# Fitting a nanobody to a MoaD/ThiS family protein

The starting design is a nanobody that lays its long CDR3 loop along a strand of its target, a MoaD/ThiS family protein from Sphingomonadaceae, while CDR2 rests near the target's N-terminus.

Target sequence: MTEVQIELCGRLADQLGRQISAVVPDRGLAVEGLLATLSTTFPPLEVPIASGRIKVCVNDEIVSQDYVVQPQDEVALFPPVSGG

Starting nanobody: DVQLVESGGGLVQPGGSLRLSCAASGRTVSTLGMGWFRQAPGKAREFVVAINPLGYTADAVSLEGRFTISRDNAKNTVYLQINSLRPEDTAVYYCASNDVGPLVIPHSEKNYDYWGQGTLVTVSS

A model of the two together, with the target as the first chain:
Amino acid sequence: MTEVQIELCGRLADQLGRQISAVVPDRGLAVEGLLATLSTTFPPLEVPIASGRIKVCVNDEIVSQDYVVQPQDEVALFPPVSGG
Amino acid sequence: DVQLVESGGGLVQPGGSLRLSCAASGRTVSTLGMGWFRQAPGKAREFVVAINPLGYTADAVSLEGRFTISRDNAKNTVYLQINSLRPEDTAVYYCASNDVGPLVIPHSEKNYDYWGQGTLVTVSS
């Protein structure tokens, strides 16, 4: 287990601040699992995550929920855009 | 439910070190997320360092690793070790706790439930 620093952007930052750290397995954690952990930890993230509209950026690239986050990765979460 | 009392603040010279204490009651610190924040005069309160129930820590990168949190479960106390003190470290330091669980360390004061009254650290120029 190790810490991964996660940046929260846009209105996510307004609700929870710009930075959190998540504890992940040394061999990694799929984005889906990371989002599930955050949804159970922070009520304001529950609906945005359940709607499937949170965008996850790892090392400056948008990734799918199957992507396995590693301890050294730079992770950012973006809120859903209007519409949709 | 949780009461937190900081101590150990005072006047120190630049380059010195200081250890602050946060004694907790009501809950065992090993079951809580515990963090240190600071507020310089006229500024917003900012994150310094935190420890979660599993013992993982996260610190503010801008503070260059000069601030270390530790925990003594037998005394139900957390500590903040401040090294290489600078005049800009002058602030009221606050201990805070959260109950967000073992897998996340929040950096924002919005996610901390119980707060101490603070202890003043003054670094002379």
């Amino acid at each position: 287990m190790t810490e991964v620093q996660i940046e929260l952007c846009g209105r996510l930052a307004d609700q929870l601040g710009r930075q959190i750290s998540a504890v992940v397995p040394d061999r990694g954690l799929a984005v889906e699992g990371l989002l599930a952990t955050l949804s159970t930890t922070f009520p304001p993230l529950e609906v945005p995550i359940a709607s499937g509209r949170i965008k996850v950026c790892v090392n400056d690239e948008i990734v799918s929920q199957d992507y396995v986050v590693q301890p050294q990765d730079e992770v950012a979460l973006f809120p859903p855009v209007s519409g949709g | 439910d949780v009461q937190l009392v900081e101590s150990g603040g005072g006047l120190v010279q630049p380059g010195g070190s200081l250890r602050l204490s946060c004694a907790a009651s009501g809950r065992t610190v090993s079951t809580l997320g515990m963090g240190w924040f600071r507020q310089a005069p006229g500024k917003a309160r900012e994150f310094v360092v935190a420890i979660n129930p599993l013992g993982y820590t996260a610190d503010a990168v801008s503070l260059e690793g000069r601030f270390t949190i530790s925990r003594d479960n037998a005394k139900n106390t957390v500590y903040l070790q401040i090294n290489s003190l600078r005049p800009e470290d002058t602030a009221v330091y606050y201990c805070a706790s959260n109950d967000v669980g073992p897998l996340v360390i929040p950096h924002s004061e919005k996610n901390y439930d119980y707060w101490g009254q603070g202890t003043l650290v003054t670094v002379s120029s």

Residues are numbered sequentially along each chain, without an antibody numbering scheme. In CDR3, Leu103, Ile105 and His107 form backbone hydrogen bonds with target Val23, Ser21 and Gln19, respectively. Binder Val100 sits by target Thr41, and binder Val104 rests against Thr41 and Phe42. Further along the loop, Lys110 and Asn111 hydrogen-bond to the target backbone at Asp14 and Leu16. In CDR2, Tyr56 covers target Met1, Glu3 and Val23.

None of these binders has been made or assayed; all structures and binding effects are predictions. Each variant makes one or more replacements in the parent, the best nanobody up to that point.

## 1. Position 106

Problem: What does changing proline 106 to aspartate do?

Solution: Predicted affinity falls sharply. Pro106 only grazes target Ile20, yet with aspartate the nanobody has no reliable modelled placement. A negative charge may be unwelcome beside that hydrophobic residue.

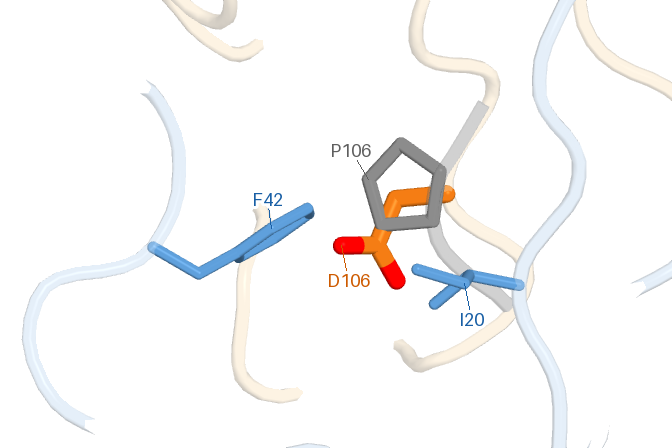
Proline 106 to aspartate, with the old side chain in gray, the new one in orange, and target Ile20 and Phe42 in blue. In every panel, a dashed line is a polar contact in that particular model; the discussion ignores those that don't recur across predictions.

## 2. Position 108

Problem: How does the design respond to changing serine 108 to asparagine?

Solution: The replacement is expected to hurt badly. Ser108 lightly brushes target Leu16, Gly17 and Gln19. The variant finds no convincing position on the target, so its new contacts are unknown.

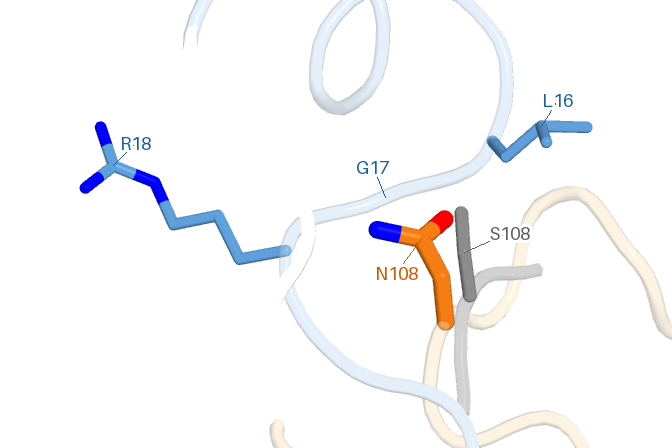
Serine 108 to asparagine, beside target Leu16, Gly17 and Arg18.

## 3. Position 108

Problem: What about serine 108 to lysine?

Solution: Predicted affinity drops steeply. Serine's light contacts again give way to an uncertain complex. Since both a neutral and a charged replacement fare poorly, this spot may need a small side chain.

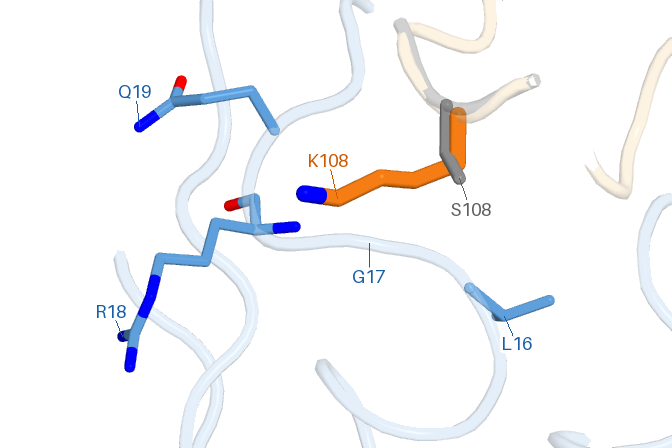
Serine 108 to lysine, overlaid on the parent's pose near target Leu16, Gly17, Arg18 and Gln19.

## 4. Position 107

Problem: What follows from changing histidine 107 to phenylalanine?

Solution: This is expected to hurt. His107 lies against target Gln5, Gln19 and Ile20 and hydrogen-bonds to Ser21, while the variant cannot be placed reliably. Phenylalanine keeps a flat ring but lacks histidine's hydrogen-bonding nitrogens, which may matter on this largely polar patch.

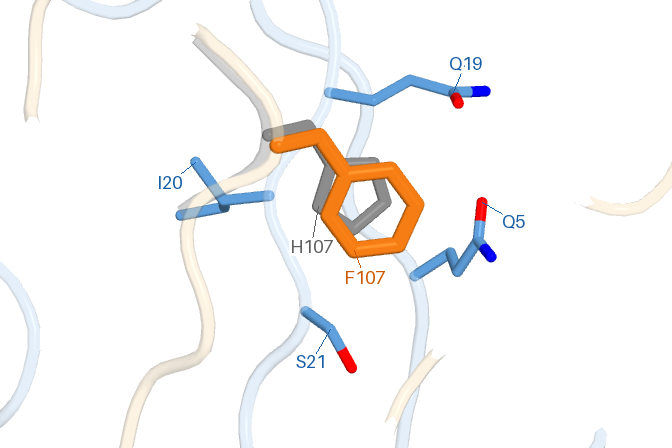
Histidine 107 to phenylalanine, with target Gln5, Gln19, Ile20 and Ser21.

## 5. Position 107

Problem: How does histidine 107 to glutamine fare?

Solution: A large loss of affinity is predicted, and no dependable arrangement replaces histidine's contacts. Glutamine can hydrogen-bond but has no ring. Together, the two replacements suggest that the site uses both histidine's shape and its polarity.

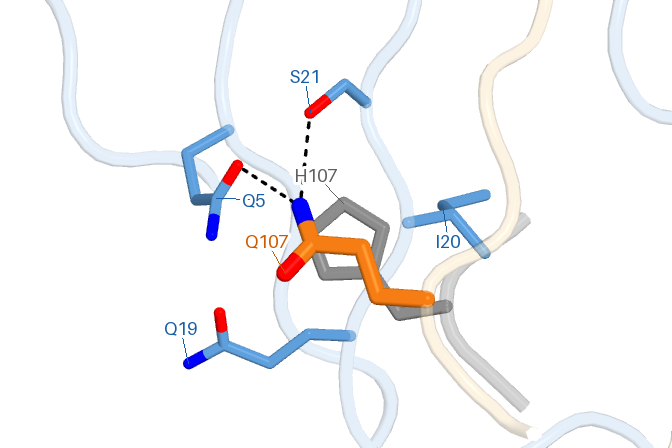
Histidine 107 to glutamine, with target Gln5, Gln19, Ile20 and Ser21.

## 6. Position 56

Problem: In CDR2, what is the effect of tyrosine 56 to phenylalanine?

Solution: Predicted affinity rises, and this variant becomes the parent. Both rings touch target Met1, Glu3 and Val23, so the contacts alone do not explain the gain. Dropping the hydroxyl may suit the nonpolar side chains of Met1 and Val23.

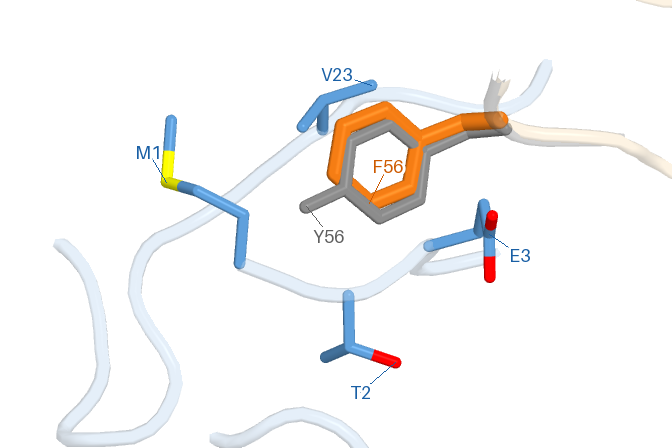
Tyrosine 56 to phenylalanine, near target Met1, Thr2, Glu3 and Val23.

## 7. Positions 100, 104 and 111

Problem: What happens with valine 100 to leucine, valine 104 to isoleucine and asparagine 111 to leucine together?

Solution: The combination is expected to help, and all three replacements carry forward. Leu100 rests on target Thr41 and Phe42, where the parent's valine only skims Thr41. Ile104 keeps those two target residues and adds Ala22 and Thr37. Leu111 trades a hydrogen bond to the backbone of target Leu16 for packing against Leu16 and Phe42. Fuller hydrophobic coverage around Phe42 is a plausible cause, though this variant cannot assign individual credit.

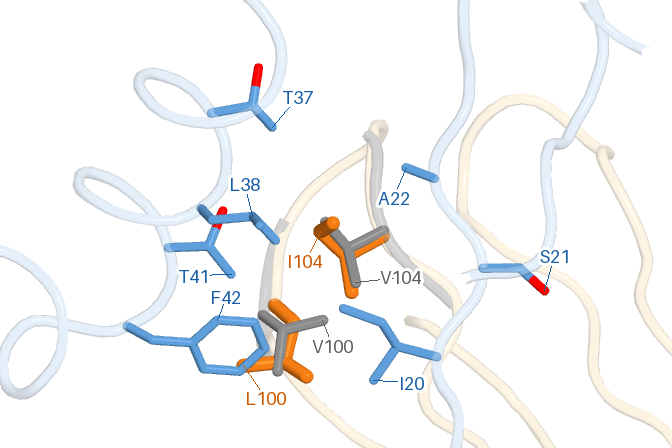
Valine 104 to isoleucine and valine 100 to leucine, with target Ala22, Thr37, Thr41 and Phe42.

## 8. Position 58

Problem: What comes of changing alanine 58 to serine in CDR2?

Solution: Predicted affinity falls. Ala58 scarcely meets target Ser21, whereas Ser58 hydrogen-bonds to both Gln5 and Ser21. However, binder His107 loses its packing against target Gln5. The new bonds may not repay that disturbance and the cost of taking a hydroxyl out of water.

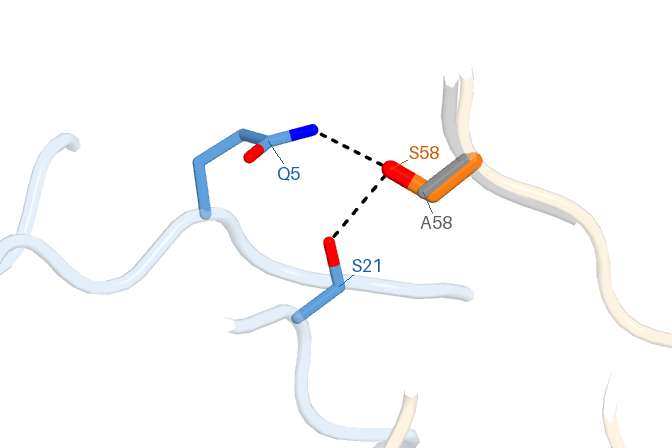
Alanine 58 to serine, beside target Gln5 and Ser21.

## 9. Positions 103, 105 and 111

Problem: How do leucine 103 to aspartate, isoleucine 105 to valine and leucine 111 to methionine act together?

Solution: They are expected to hurt greatly. In the parent, Leu103 and Ile105 pair with the target strand and Leu111 covers target Leu16 and Phe42; the variant has no trustworthy placement. A charge where leucine meets target Thr37 is one suspect among the three changes.

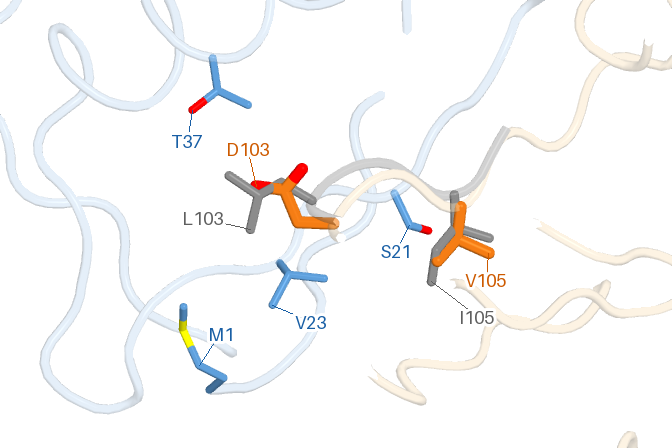
Leucine 103 to aspartate and isoleucine 105 to valine, overlaid on the parent's pose by target Met1, Ser21, Val23 and Thr37.

## 10. Positions 100, 104 and 110

Problem: What about leucine 100 to tryptophan, isoleucine 104 to valine and lysine 110 to arginine?

Solution: Computed affinity falls a long way. Trp100 loses target Thr41, Val104 loses target Ala22 and Thr37, and binder Leu111 comes off target Phe42. Arg110 keeps the bond to the backbone of target Asp14. Thinner packing across the patch probably accounts for the loss.

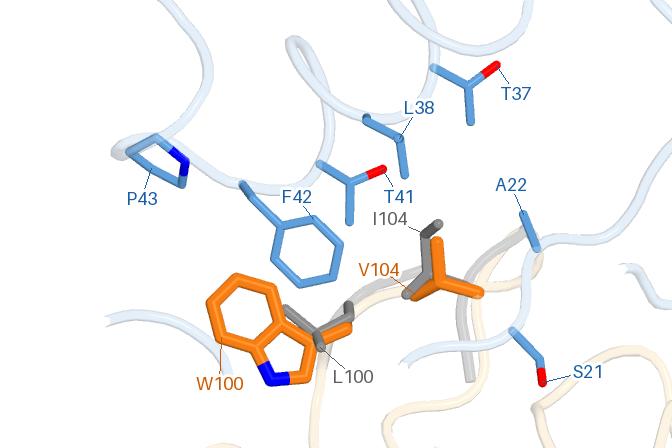
Isoleucine 104 to valine and leucine 100 to tryptophan, with target Ala22, Thr37, Thr41 and Phe42.

## 11. Position 103

Problem: What does changing leucine 103 to phenylalanine do?

Solution: Predicted affinity is essentially unchanged, and the parent stays. Phe103 gives up packing against target Thr37 but keeps the backbone bond to Val23, suggesting that the backbone does much of the work here.

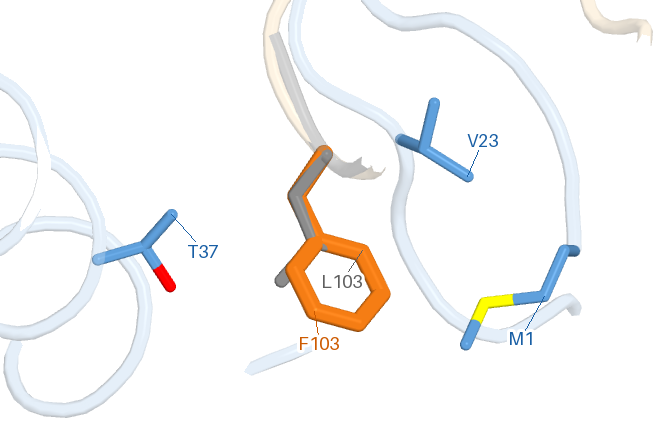
Leucine 103 to phenylalanine, near target Met1, Val23 and Thr37.

## 12. Positions 57, 102 and 104

Problem: What results from threonine 57 to histidine, proline 102 to tryptophan and isoleucine 104 to phenylalanine?

Solution: The set is expected to hurt severely. Where the old residues hardly touch the target, His57 makes a backbone hydrogen bond to target Glu3 and Trp102 leans on target Met1. Phe104 additionally reaches target Ile20, Leu34 and Leu38. These added contacts do not explain the loss; the bulkier residues may crowd the site, or the loop may miss its proline.

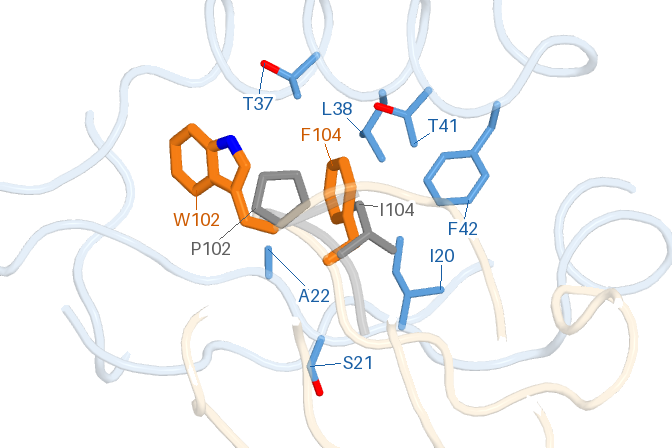
Isoleucine 104 to phenylalanine and proline 102 to tryptophan, with target Ile20, Ala22, Thr37, Leu38, Thr41 and Phe42.

## 13. Position 111

Problem: How does leucine 111 to glutamate fare?

Solution: Predicted affinity plunges. Glu111 still meets target Leu16 but loses Phe42, and a new contact between binder Leu103 and target Val23 does not compensate. A carboxylate is probably a poor partner for this hydrophobic surface.

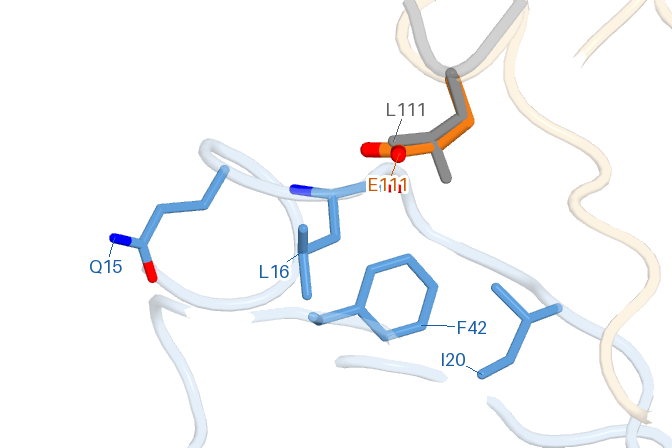
Leucine 111 to glutamate, near target Gln15, Leu16, Ile20 and Phe42.

## 14. Positions 56, 104 and 111

Problem: What happens with phenylalanine 56 to methionine, isoleucine 104 to leucine and leucine 111 to phenylalanine?

Solution: Much weaker binding is predicted. All three positions keep their target partners and Leu104 adds target Leu38, while binder Ile105 stops packing against target Ser21. Such modest shifts hardly explain the drop, hinting that shape matters as well as hydrophobicity.

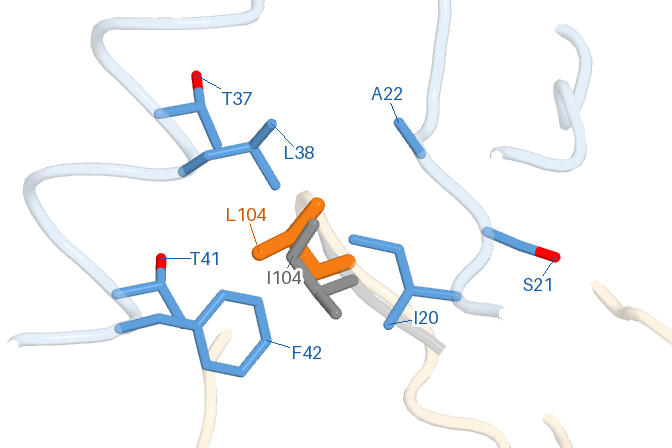
Isoleucine 104 to leucine, among target Ala22, Thr37, Leu38, Thr41 and Phe42.

## 15. Position 100

Problem: What is the effect of returning leucine 100 to valine?

Solution: Expected affinity holds about level, and the parent keeps leucine. Valine only brushes target Thr41 and Phe42, where leucine sits snugly. The gain in variant 7 therefore probably owes more to binder Ile104, Leu111 or both.

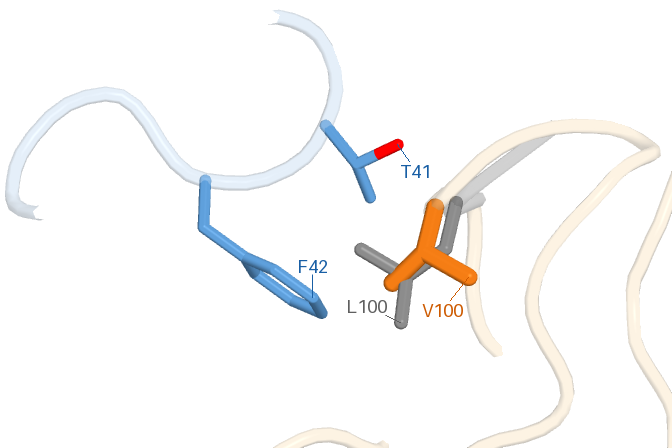
Leucine 100 to valine, beside target Thr41 and Phe42.

## 16. Positions 56, 100 and 108

Problem: How do phenylalanine 56 to isoleucine, leucine 100 to proline and serine 108 to arginine combine?

Solution: They are expected to hurt substantially. The variant removes the ring lying on target Met1, Thr2 and Val23, constrains the loop beside target Thr41 and Phe42, and enlarges binder position 108. No credible complex emerges, and the three effects cannot be separated.

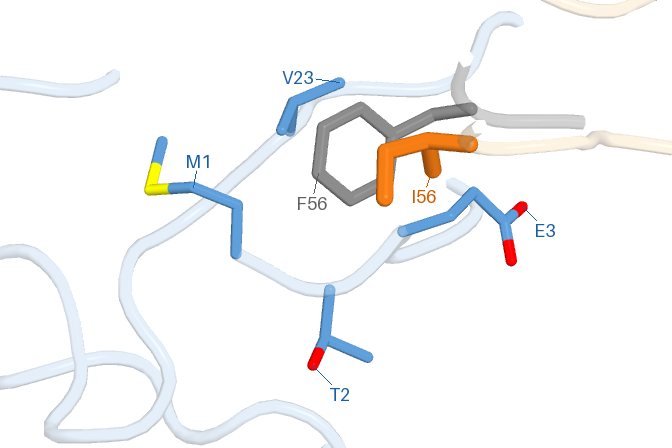
Phenylalanine 56 to isoleucine, near target Met1, Thr2, Glu3 and Val23.

## 17. Position 106

Problem: What does changing proline 106 to glycine do?

Solution: It is expected to help, making this variant the parent. Proline's faint touch on target Ile20 disappears and glycine makes no consistent contact, so contacts do not explain the gain. Glycine may let the loop adopt a shape that neither proline nor aspartate readily allows.

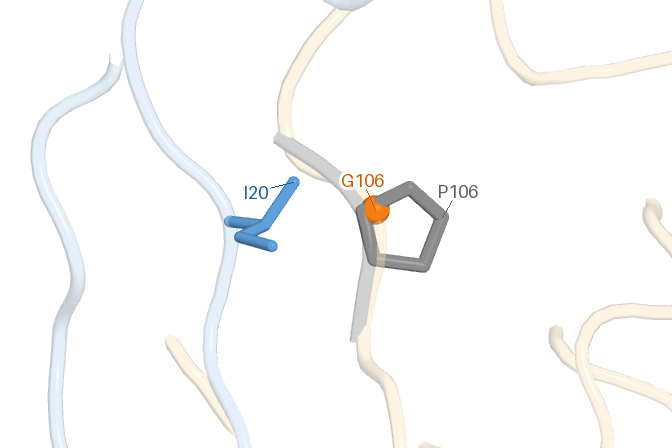
Proline 106 to glycine, beside target Ile20.

## 18. Position 100

Problem: What about leucine 100 to alanine?

Solution: Predicted affinity falls heavily. Ala100 loses target Phe42 and scarcely reaches Thr41. Since valine is tolerated with only light contact to both, the position may need a minimum of hydrophobic bulk, either to cover the target or to support the loop.

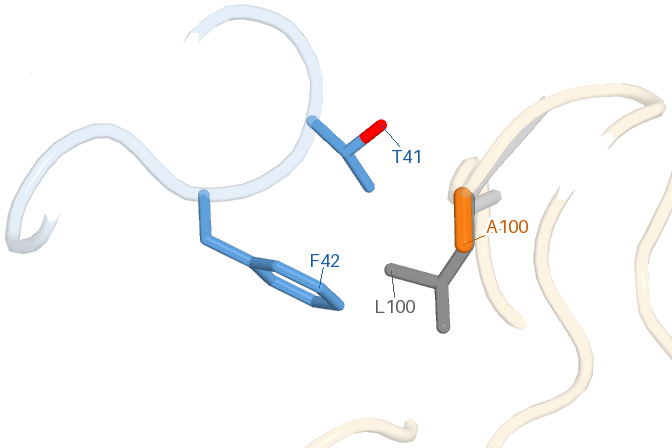
Leucine 100 to alanine, beside target Thr41 and Phe42.

## 19. Positions 104, 107 and 108

Problem: What follows from isoleucine 104 to threonine, histidine 107 to leucine and serine 108 to asparagine?

Solution: The trio is expected to hurt a great deal, and the variant's placement is uncertain. It puts a polar group where Ile104 meets target Phe42 and removes the histidine that bonds to target Ser21. Asn108 is damaging alone in variant 2, but all three may contribute here.

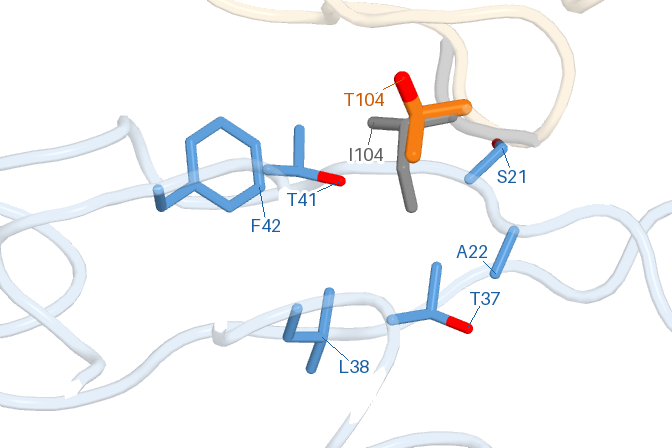
Isoleucine 104 to threonine, overlaid on the parent's pose by target Ala22, Thr37, Thr41 and Phe42.

## What this target wants

The best design overall is variant 17: DVQLVESGGGLVQPGGSLRLSCAASGRTVSTLGMGWFRQAPGKAREFVVAINPLGFTADAVSLEGRFTISRDNAKNTVYLQINSLRPEDTAVYYCASNDLGPLIIGHSEKLYDYWGQGTLVTVSS

It carries tyrosine 56 to phenylalanine, valine 100 to leucine, valine 104 to isoleucine, proline 106 to glycine and asparagine 111 to leucine. Its interface is modelled with confidence, and its predicted binding is far better than the starting design's.

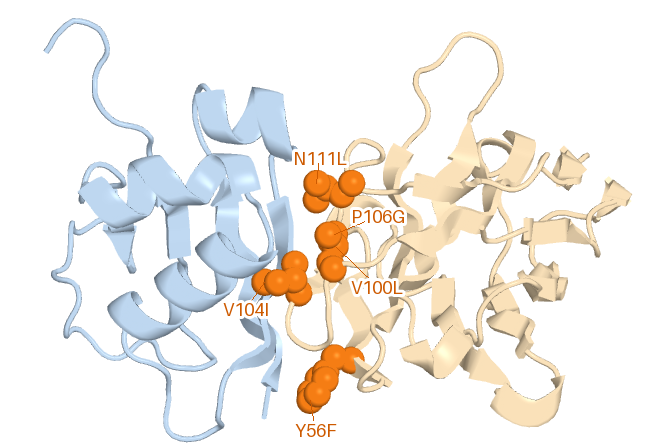
The final complex, with the target in pale blue, the binder in pale orange and the side chains that differ from the start as orange spheres.

The predictions favor a CDR3 that pairs with the target strand, with the backbones of binder Leu103 and Ile105 bonded to target Val23 and Ser21. Next to that pairing, they favor medium-sized aliphatic side chains around target Phe42: isoleucine at binder position 104, leucine at 111, and leucine or valine at 100. In CDR2, they prefer phenylalanine at 56 against target Met1, Thr2 and Val23.

The favored design also keeps two polar links, from binder His107 to target Ser21 and from binder Lys110 to the backbone of target Asp14. On either side of His107, small residues do best among those tried: glycine at 106 and serine at 108.

The predictions argue against acidic residues at binder positions 106 and 111, larger side chains at 108, alanine at 100, serine at 58 and replacing His107. They also caution against adding bulk just to gain contacts, since a variant can touch more of this target and still be expected to bind far less well.